Engineer: The target is a phage head-tail joining protein from Lactobacillales: MATFFVERYAEVGLNRLKEPIYQWQRDSDPVNGWFDMLTGDEASSTNSFIAESSHIFVTEDVTLDVSSQCRLYNNKSGLTFEITYVDNPVELDHHLEIYCKRVV

The starting design is a 79-residue minibinder: DRRRVELRRAFRVNIVALLSRLAEEGVEPDDVEGFSPEVRALIAEQRRIMAALREEDPEFYEDARAFLREDFPALLELL

Modelled complex:
């Protein structure tokens, strides 16, 4: 199983002009799951969010508050993956399928 | 195309469920006598998915076996 941390783009303070400063903030708790490359027919999907994705992360942590506005960080590799699409296909809270692509 | 995409999804979903359940129960993959009915059901489902992948998506099947061989060799023996 792979371990990731969710990062969220959040207001962290104000600049000297009293304007919000936004920074990526990393969750303290890890998320465990299955991390895999999308290949073949998956990479040629007609779903545009899936088609732009290079990887999928599947987790049973259904309480995870995550969206396409978040990203995934792997602290072992130091790599960050931008979330393109989050699918909870059953809506019975069994698992999340998180599509993502590497931040270059 | 859609069939292969669905099988790959089923593989990933079920393997996560299986590994998570083993961890929650504190049972190692080589401790077959300790498997709960839930773990046994997940293993049976994983076998069905892998059999379908072997026939319909052999490239993904071989990649999945290679991954399992490296990280979960005892589990691969059951599948």
């Amino acid at each position: 199983m792979a371990t990731f941390f969710v990062e969220r783009y959040a207001e962290v303070g104000l600049n000297r002009l009293k304007e919000p400063i936004y920074q990526w903030q990393r969750d303290s708790d890890p998320v465990n799951g299955w991390f895999d490359m999308l290949t073949g027919d998956e990479a040629s999907s007609t779903n545009s969010f899936i088609a732009e994705s290079s990887h999928i992360f599947v987790t049973e942590d259904v309480t995870l508050d995550v969206s396409s506005q978040c990203r995934l960080y792997n602290n072992k590799s130091g790599l960050t993956f931008e979330i393109t699409y989050v699918d909870n296909p059953v809506e019975l809270d069994h698992h999340l399928e998180i599509y993502c692509k590497r931040v270059v | 195309d859609r069939r292969r995409v669905e099988l790959r999804r089923a593989f990933r979903v079920n393997i996560v469920a299986l590994l998570s359940r083993l961890a929650e129960e504190g049972v190692e993959p080589d401790d077959v006598e300790g498997f709960s009915p839930e773990v046994r059901a997940l293993i049976a489902e994983q076998r069905r998915i892998m059999a379908a992948l072997r026939e319909e998506d052999p490239e993904f099947y071989e990649d999945a076996r290679a991954f399992l061989r490296e990280d979960f060799p005892a589990l691969l023996e059951l599948l």

How does it sit?

Analyst: Every structure and outcome here is computed rather than measured. Binder helix 1 makes most of the contacts. Its R4, R8, R9 and R12 form salt bridges across the target's acidic D36, D41, E42 and E97. Binder F11, R12, I15, V16 and L19 gather around target W34, joined by F67 and L68 from binder helix 3. Each candidate is compared with the template, the best design so far.

Engineer: What's the effect of F72V on binding?

Analyst: Negative, as predicted. Binder F72, in a loop, only grazes target M1, yet with valine there is no reliable placement of the binder. So light a contact doesn't explain the loss.

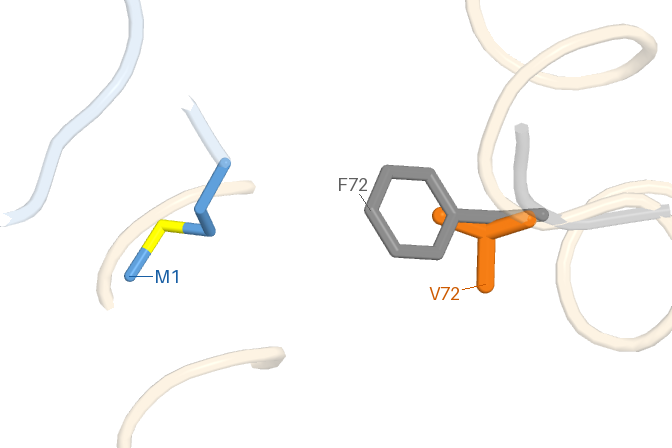
F72V laid onto the template's pose near target M1, with the old side chain gray, the new one orange and target residues blue. Here and below, any dashes link polar atoms that lie close in one sampled model; the text goes by what most predictions agree on, which may be fewer bonds.

Engineer: With S20A, would the binder hold the target more firmly?

Analyst: No, less firmly, by prediction. S20 on binder helix 1 brushes target M1 and E60, and alanine leaves the pose uncertain. The hydroxyl may suit this partly polar edge.

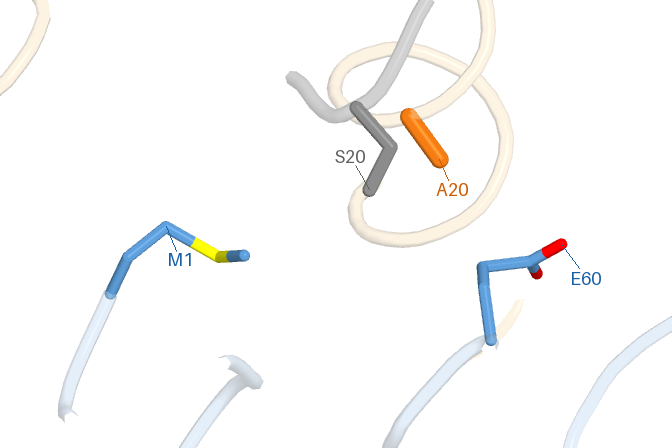
S20A beside target M1 and E60.

Engineer: How does F11I+S20D+F72Y alter the interaction?

Analyst: The modelled interaction is diminished, with no dependable pose. Isoleucine removes an aromatic partner of target W34, aspartate brings negative charge near target E60, and tyrosine adds a hydroxyl near target M1. Any of these could contribute.

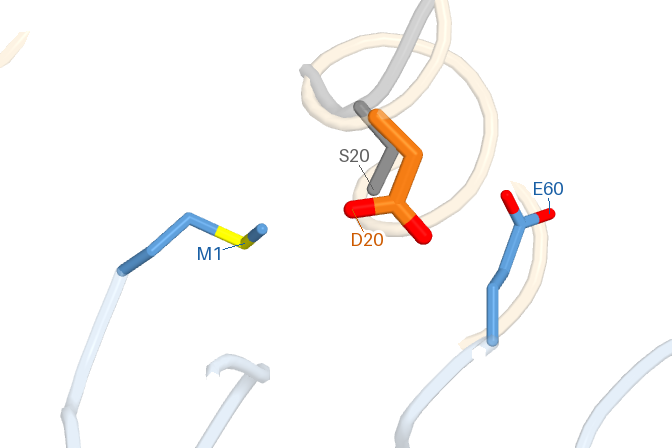
S20D laid onto the template's pose, with target M1 and E60.

Engineer: Does L19P compromise recognition of the target?

Analyst: Yes, predicted recognition suffers. Binder L19 rests against target M1 and W34, while the proline candidate cannot be placed with confidence. Proline lacks the backbone NH that a helix uses for hydrogen bonding, so it may distort helix 1 as well as give up that packing.

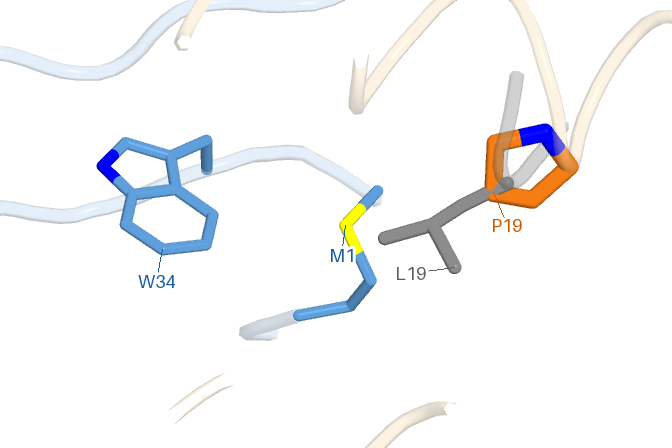
L19P with target M1 and W34.

Engineer: Does R8K leave binding better or worse than the template's?

Analyst: Better, in the prediction, so it enters the template. On binder helix 1, R8 hydrogen-bonds to target T39 and its backbone, and pairs with target E42. Lysine keeps the T39 side-chain bond and the packing on E42, but its salt bridge goes to target D41. Binder D1 also eases away from that acid, though binder D57 approaches it. The new charge pairing may fit this acidic patch better.

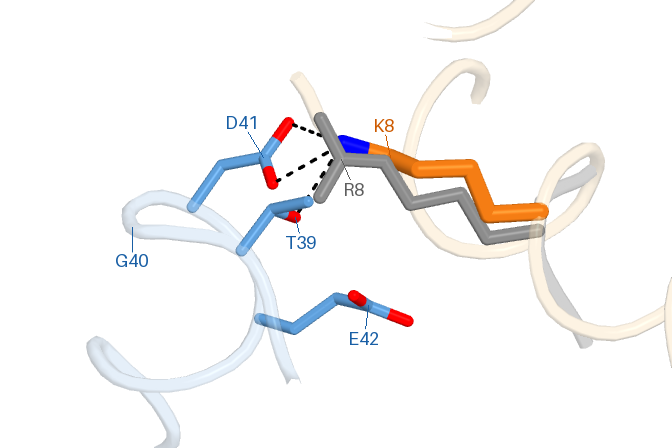
R8K with target T39, G40, D41 and E42.

Engineer: F67R: keep or toss?

Analyst: Keep; computed binding improves, and it joins R8K. F67 on binder helix 3 lies against target W34. Arginine preserves that packing while adding a hydrogen bond to the backbone of target F35 and a salt bridge to target D36. Its long stem and charged tip seem to suit a ring beside an acid, even though binder D63 now sits near that same acid.

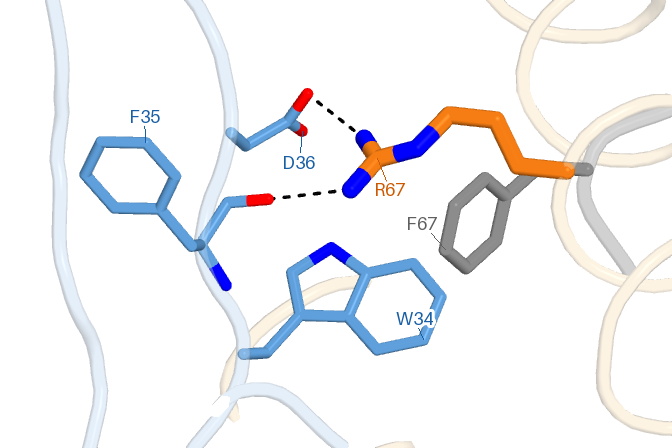
F67R with target W34, F35 and D36.

Engineer: What effect does R9N have on binding?

Analyst: A negative one is predicted. R9 on binder helix 1 packs against target E97 and forms a salt bridge with it. The shorter, neutral asparagine offers only a hydrogen bond, and binder L19 loses its packing on target W34. Reach and charge probably both matter.

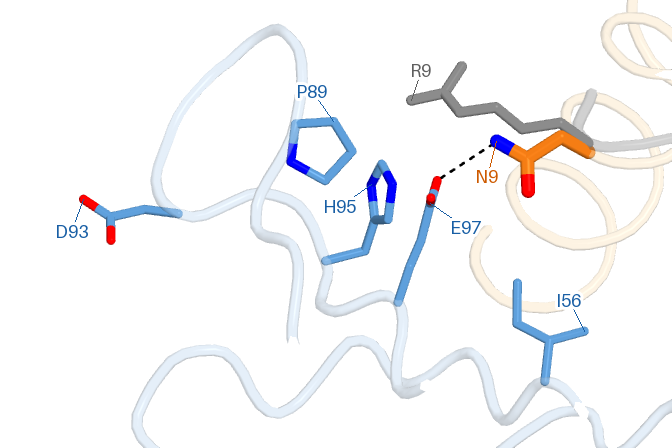
R9N among target I56, P89, D93, H95 and E97.

Engineer: Would V5A give a firmer hold?

Analyst: No, a looser hold is expected. Alanine on binder helix 1 still touches target D41 and E42, as valine does, but binder L19 slips from target W34. The smaller side chain may support the helix less well.

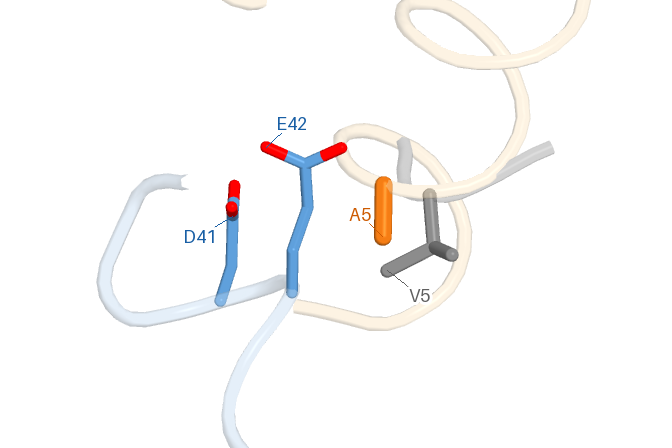
V5A beside target D41 and E42.

Engineer: State how F11I+S20E+L68K changes the interaction.

Analyst: It is greatly diminished in the prediction, and no trustworthy pose emerges. Binder F11 and L68 both press on target W34, so that hydrophobic cluster loses a ring and gains a charge, while glutamate may repel target E60. Their separate effects are unknown.

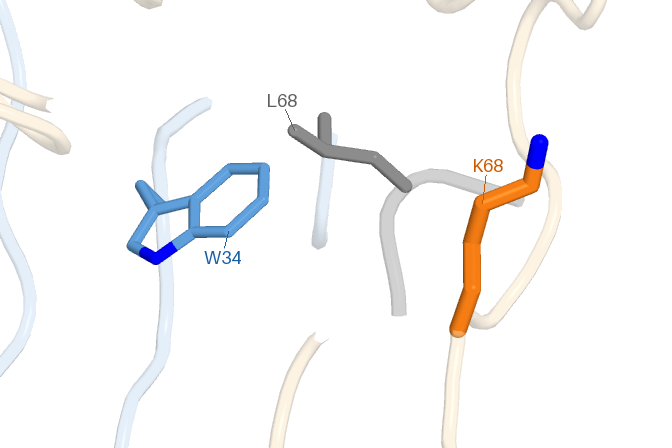
L68K laid onto the template's pose, with target W34.

Engineer: Is recognition compromised by F72M?

Analyst: No, predicted recognition is about the same, and the template keeps F72. Where phenylalanine skims target M1, methionine reaches target W34, but binder R67 stops packing on that ring. The changes may cancel. Given the valine result, a large hydrophobic residue seems useful here.

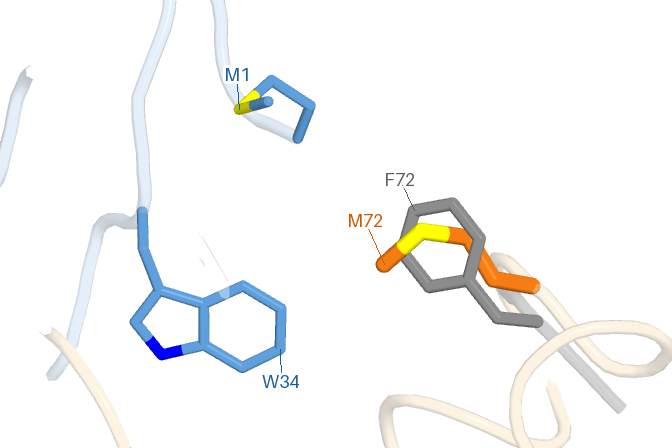
F72M with target M1 and W34.

Engineer: Tell me whether D57P+F60W+F72H binds better or worse.

Analyst: Worse, as modelled. Proline removes a binder loop's negative charge near target D41, while tryptophan and histidine make only the glancing contacts of their predecessors. Elsewhere, binder R4 and K8 lose their salt bridges to target D41, and K8 its hydrogen bond to target T39. K8 pairs with target E42 instead, and both K8 and binder R12 bond to the backbone of target M37. That exchange may be unfavorable, but no single substitution can be blamed.

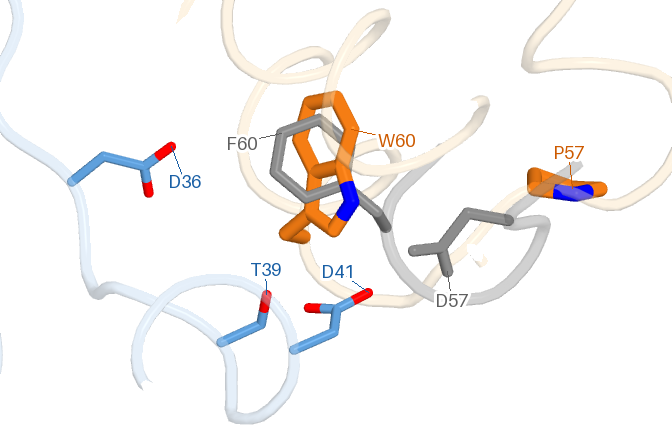
F60W and D57P with target D36, T39 and D41.

Engineer: Keep or toss F11V?

Analyst: Toss; predicted binding worsens. Binder F11 leans on target W34 from helix 1, whereas valine makes no lasting contact, probably because it is too short. Binder R12 also loses its packing on target V58, and new contact between binder F60 and target T39 apparently doesn't compensate.

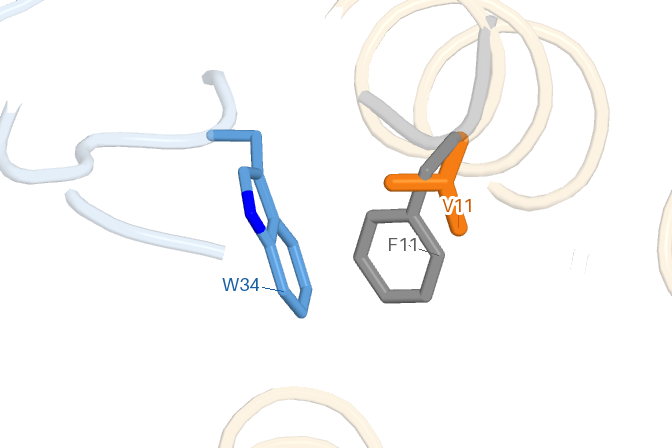
F11V beside target W34.

Engineer: Briefly, what's the effect of R12N?

Analyst: Strongly negative, by prediction. From helix 1, binder R12 lies across target W34, D36, I56 and V58, with salt bridges to target D36 and E42. Asparagine yields no convincing pose, plausibly because it has neither the length nor the charge to link the hydrophobic and acidic patches.

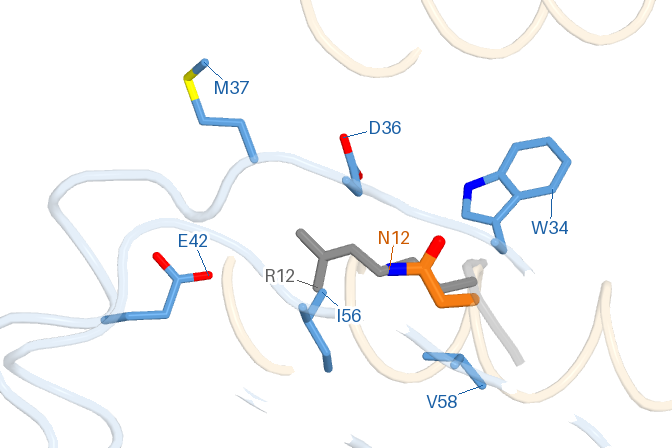
R12N among target W34, D36, M37, E42, I56 and V58.

Engineer: Would the binder hold on more firmly with V13R+A17P+S20Q?

Analyst: No, the computed hold is weaker. Arginine keeps valine's packing on target H95, and adds a backbone hydrogen bond to it and a salt bridge to target E97. Binder positions 17 and 20 still meet the target only lightly. Proline inside helix 1 may outweigh the new bonds, but its effect isn't isolated.

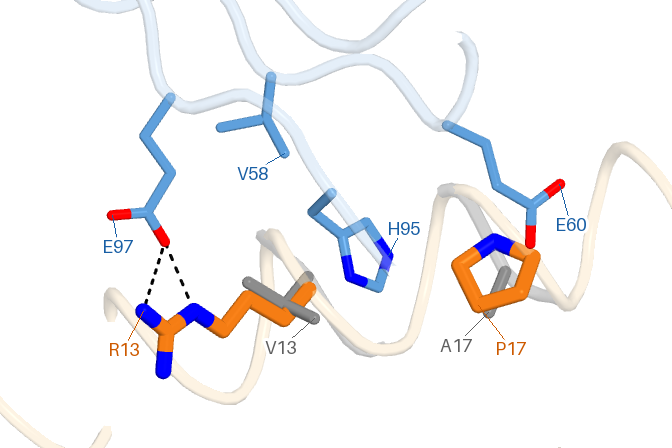
V13R and A17P with target V58, E60, H95 and E97.

Engineer: How does the A64Q substitution alter the interaction?

Analyst: The predicted interaction is enhanced, and A64Q is carried forward. Alanine on binder helix 3 has no stable contact with the target. Glutamine reaches far enough to hydrogen-bond with target W34 and D36, and binder K8 gains packing on target T39. The amide appears to fill an unused polar site.

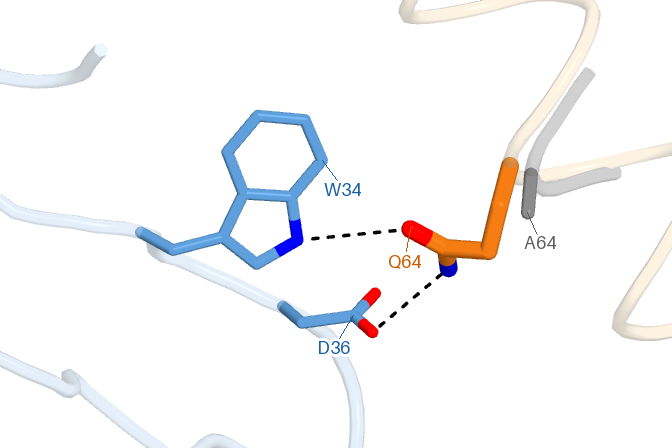
A64Q with target W34 and D36.

Engineer: Does D1S+F60Y+D63R compromise recognition?

Analyst: No, modelled recognition improves, and the template takes all three. On binder helix 3, tyrosine turns faint contact with target D36 and T39 into packing, and hydrogen-bonds to D36. Arginine replaces a like charge near that acid with a salt bridge. Serine, like the aspartate before it, hardly reaches target D41. Better pairing around target D36 is a likely reason, though the credit belongs to the set.

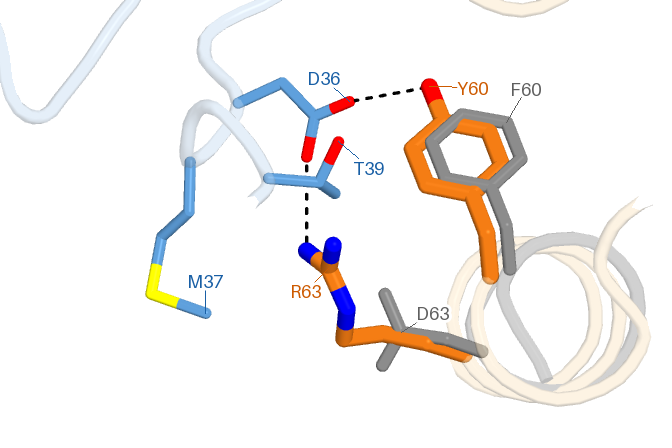
F60Y and D63R with target D36, M37 and T39.

Engineer: Which design ranks best overall?

Analyst: The one with D1S+R8K+F60Y+D63R+A64Q+F67R, whose predicted binding is far better than the start's, with a confidently modelled interface: SRRRVELKRAFRVNIVALLSRLAEEGVEPDDVEGFSPEVRALIAEQRRIMAALREEDPEYYERQRARLREDFPALLELL

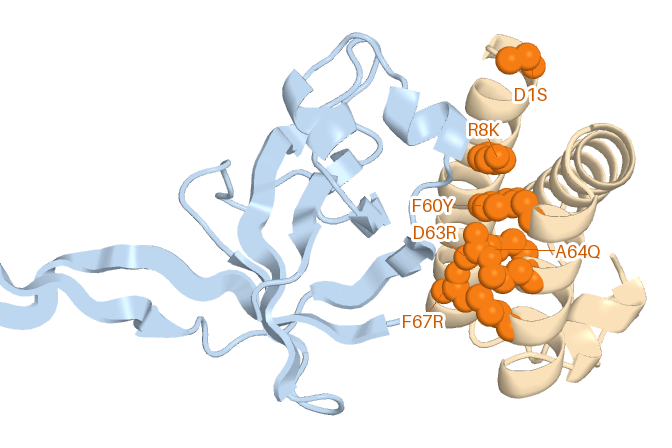
The whole final complex, with the target pale blue, the binder pale orange and side chains that differ from the start as orange spheres.

Engineer: What does this target want from a binder?

Analyst: The predictions favor a hydrophobic cluster around target W34, supplied by binder F11, I15, V16, L19 and L68, with positive side chains facing the neighboring acids. On binder helix 1, that means arginine at 12 and 9, lysine at 8, and R4 alongside, with valine preferred to alanine at 5. On helix 3, they favor long hydrogen-bond donors and cations converging on target D36: binder Y60, R63, Q64 and R67.

They argue against shortening binder positions 9, 11 or 12 and against proline in helix 1. Acids facing target acids and a charge at binder 68 also look unfavorable, though only combined substitutions suggest so. Even light contacts deserve care: the predictions favor serine at binder 20 and a large hydrophobic residue, phenylalanine or methionine, at 72.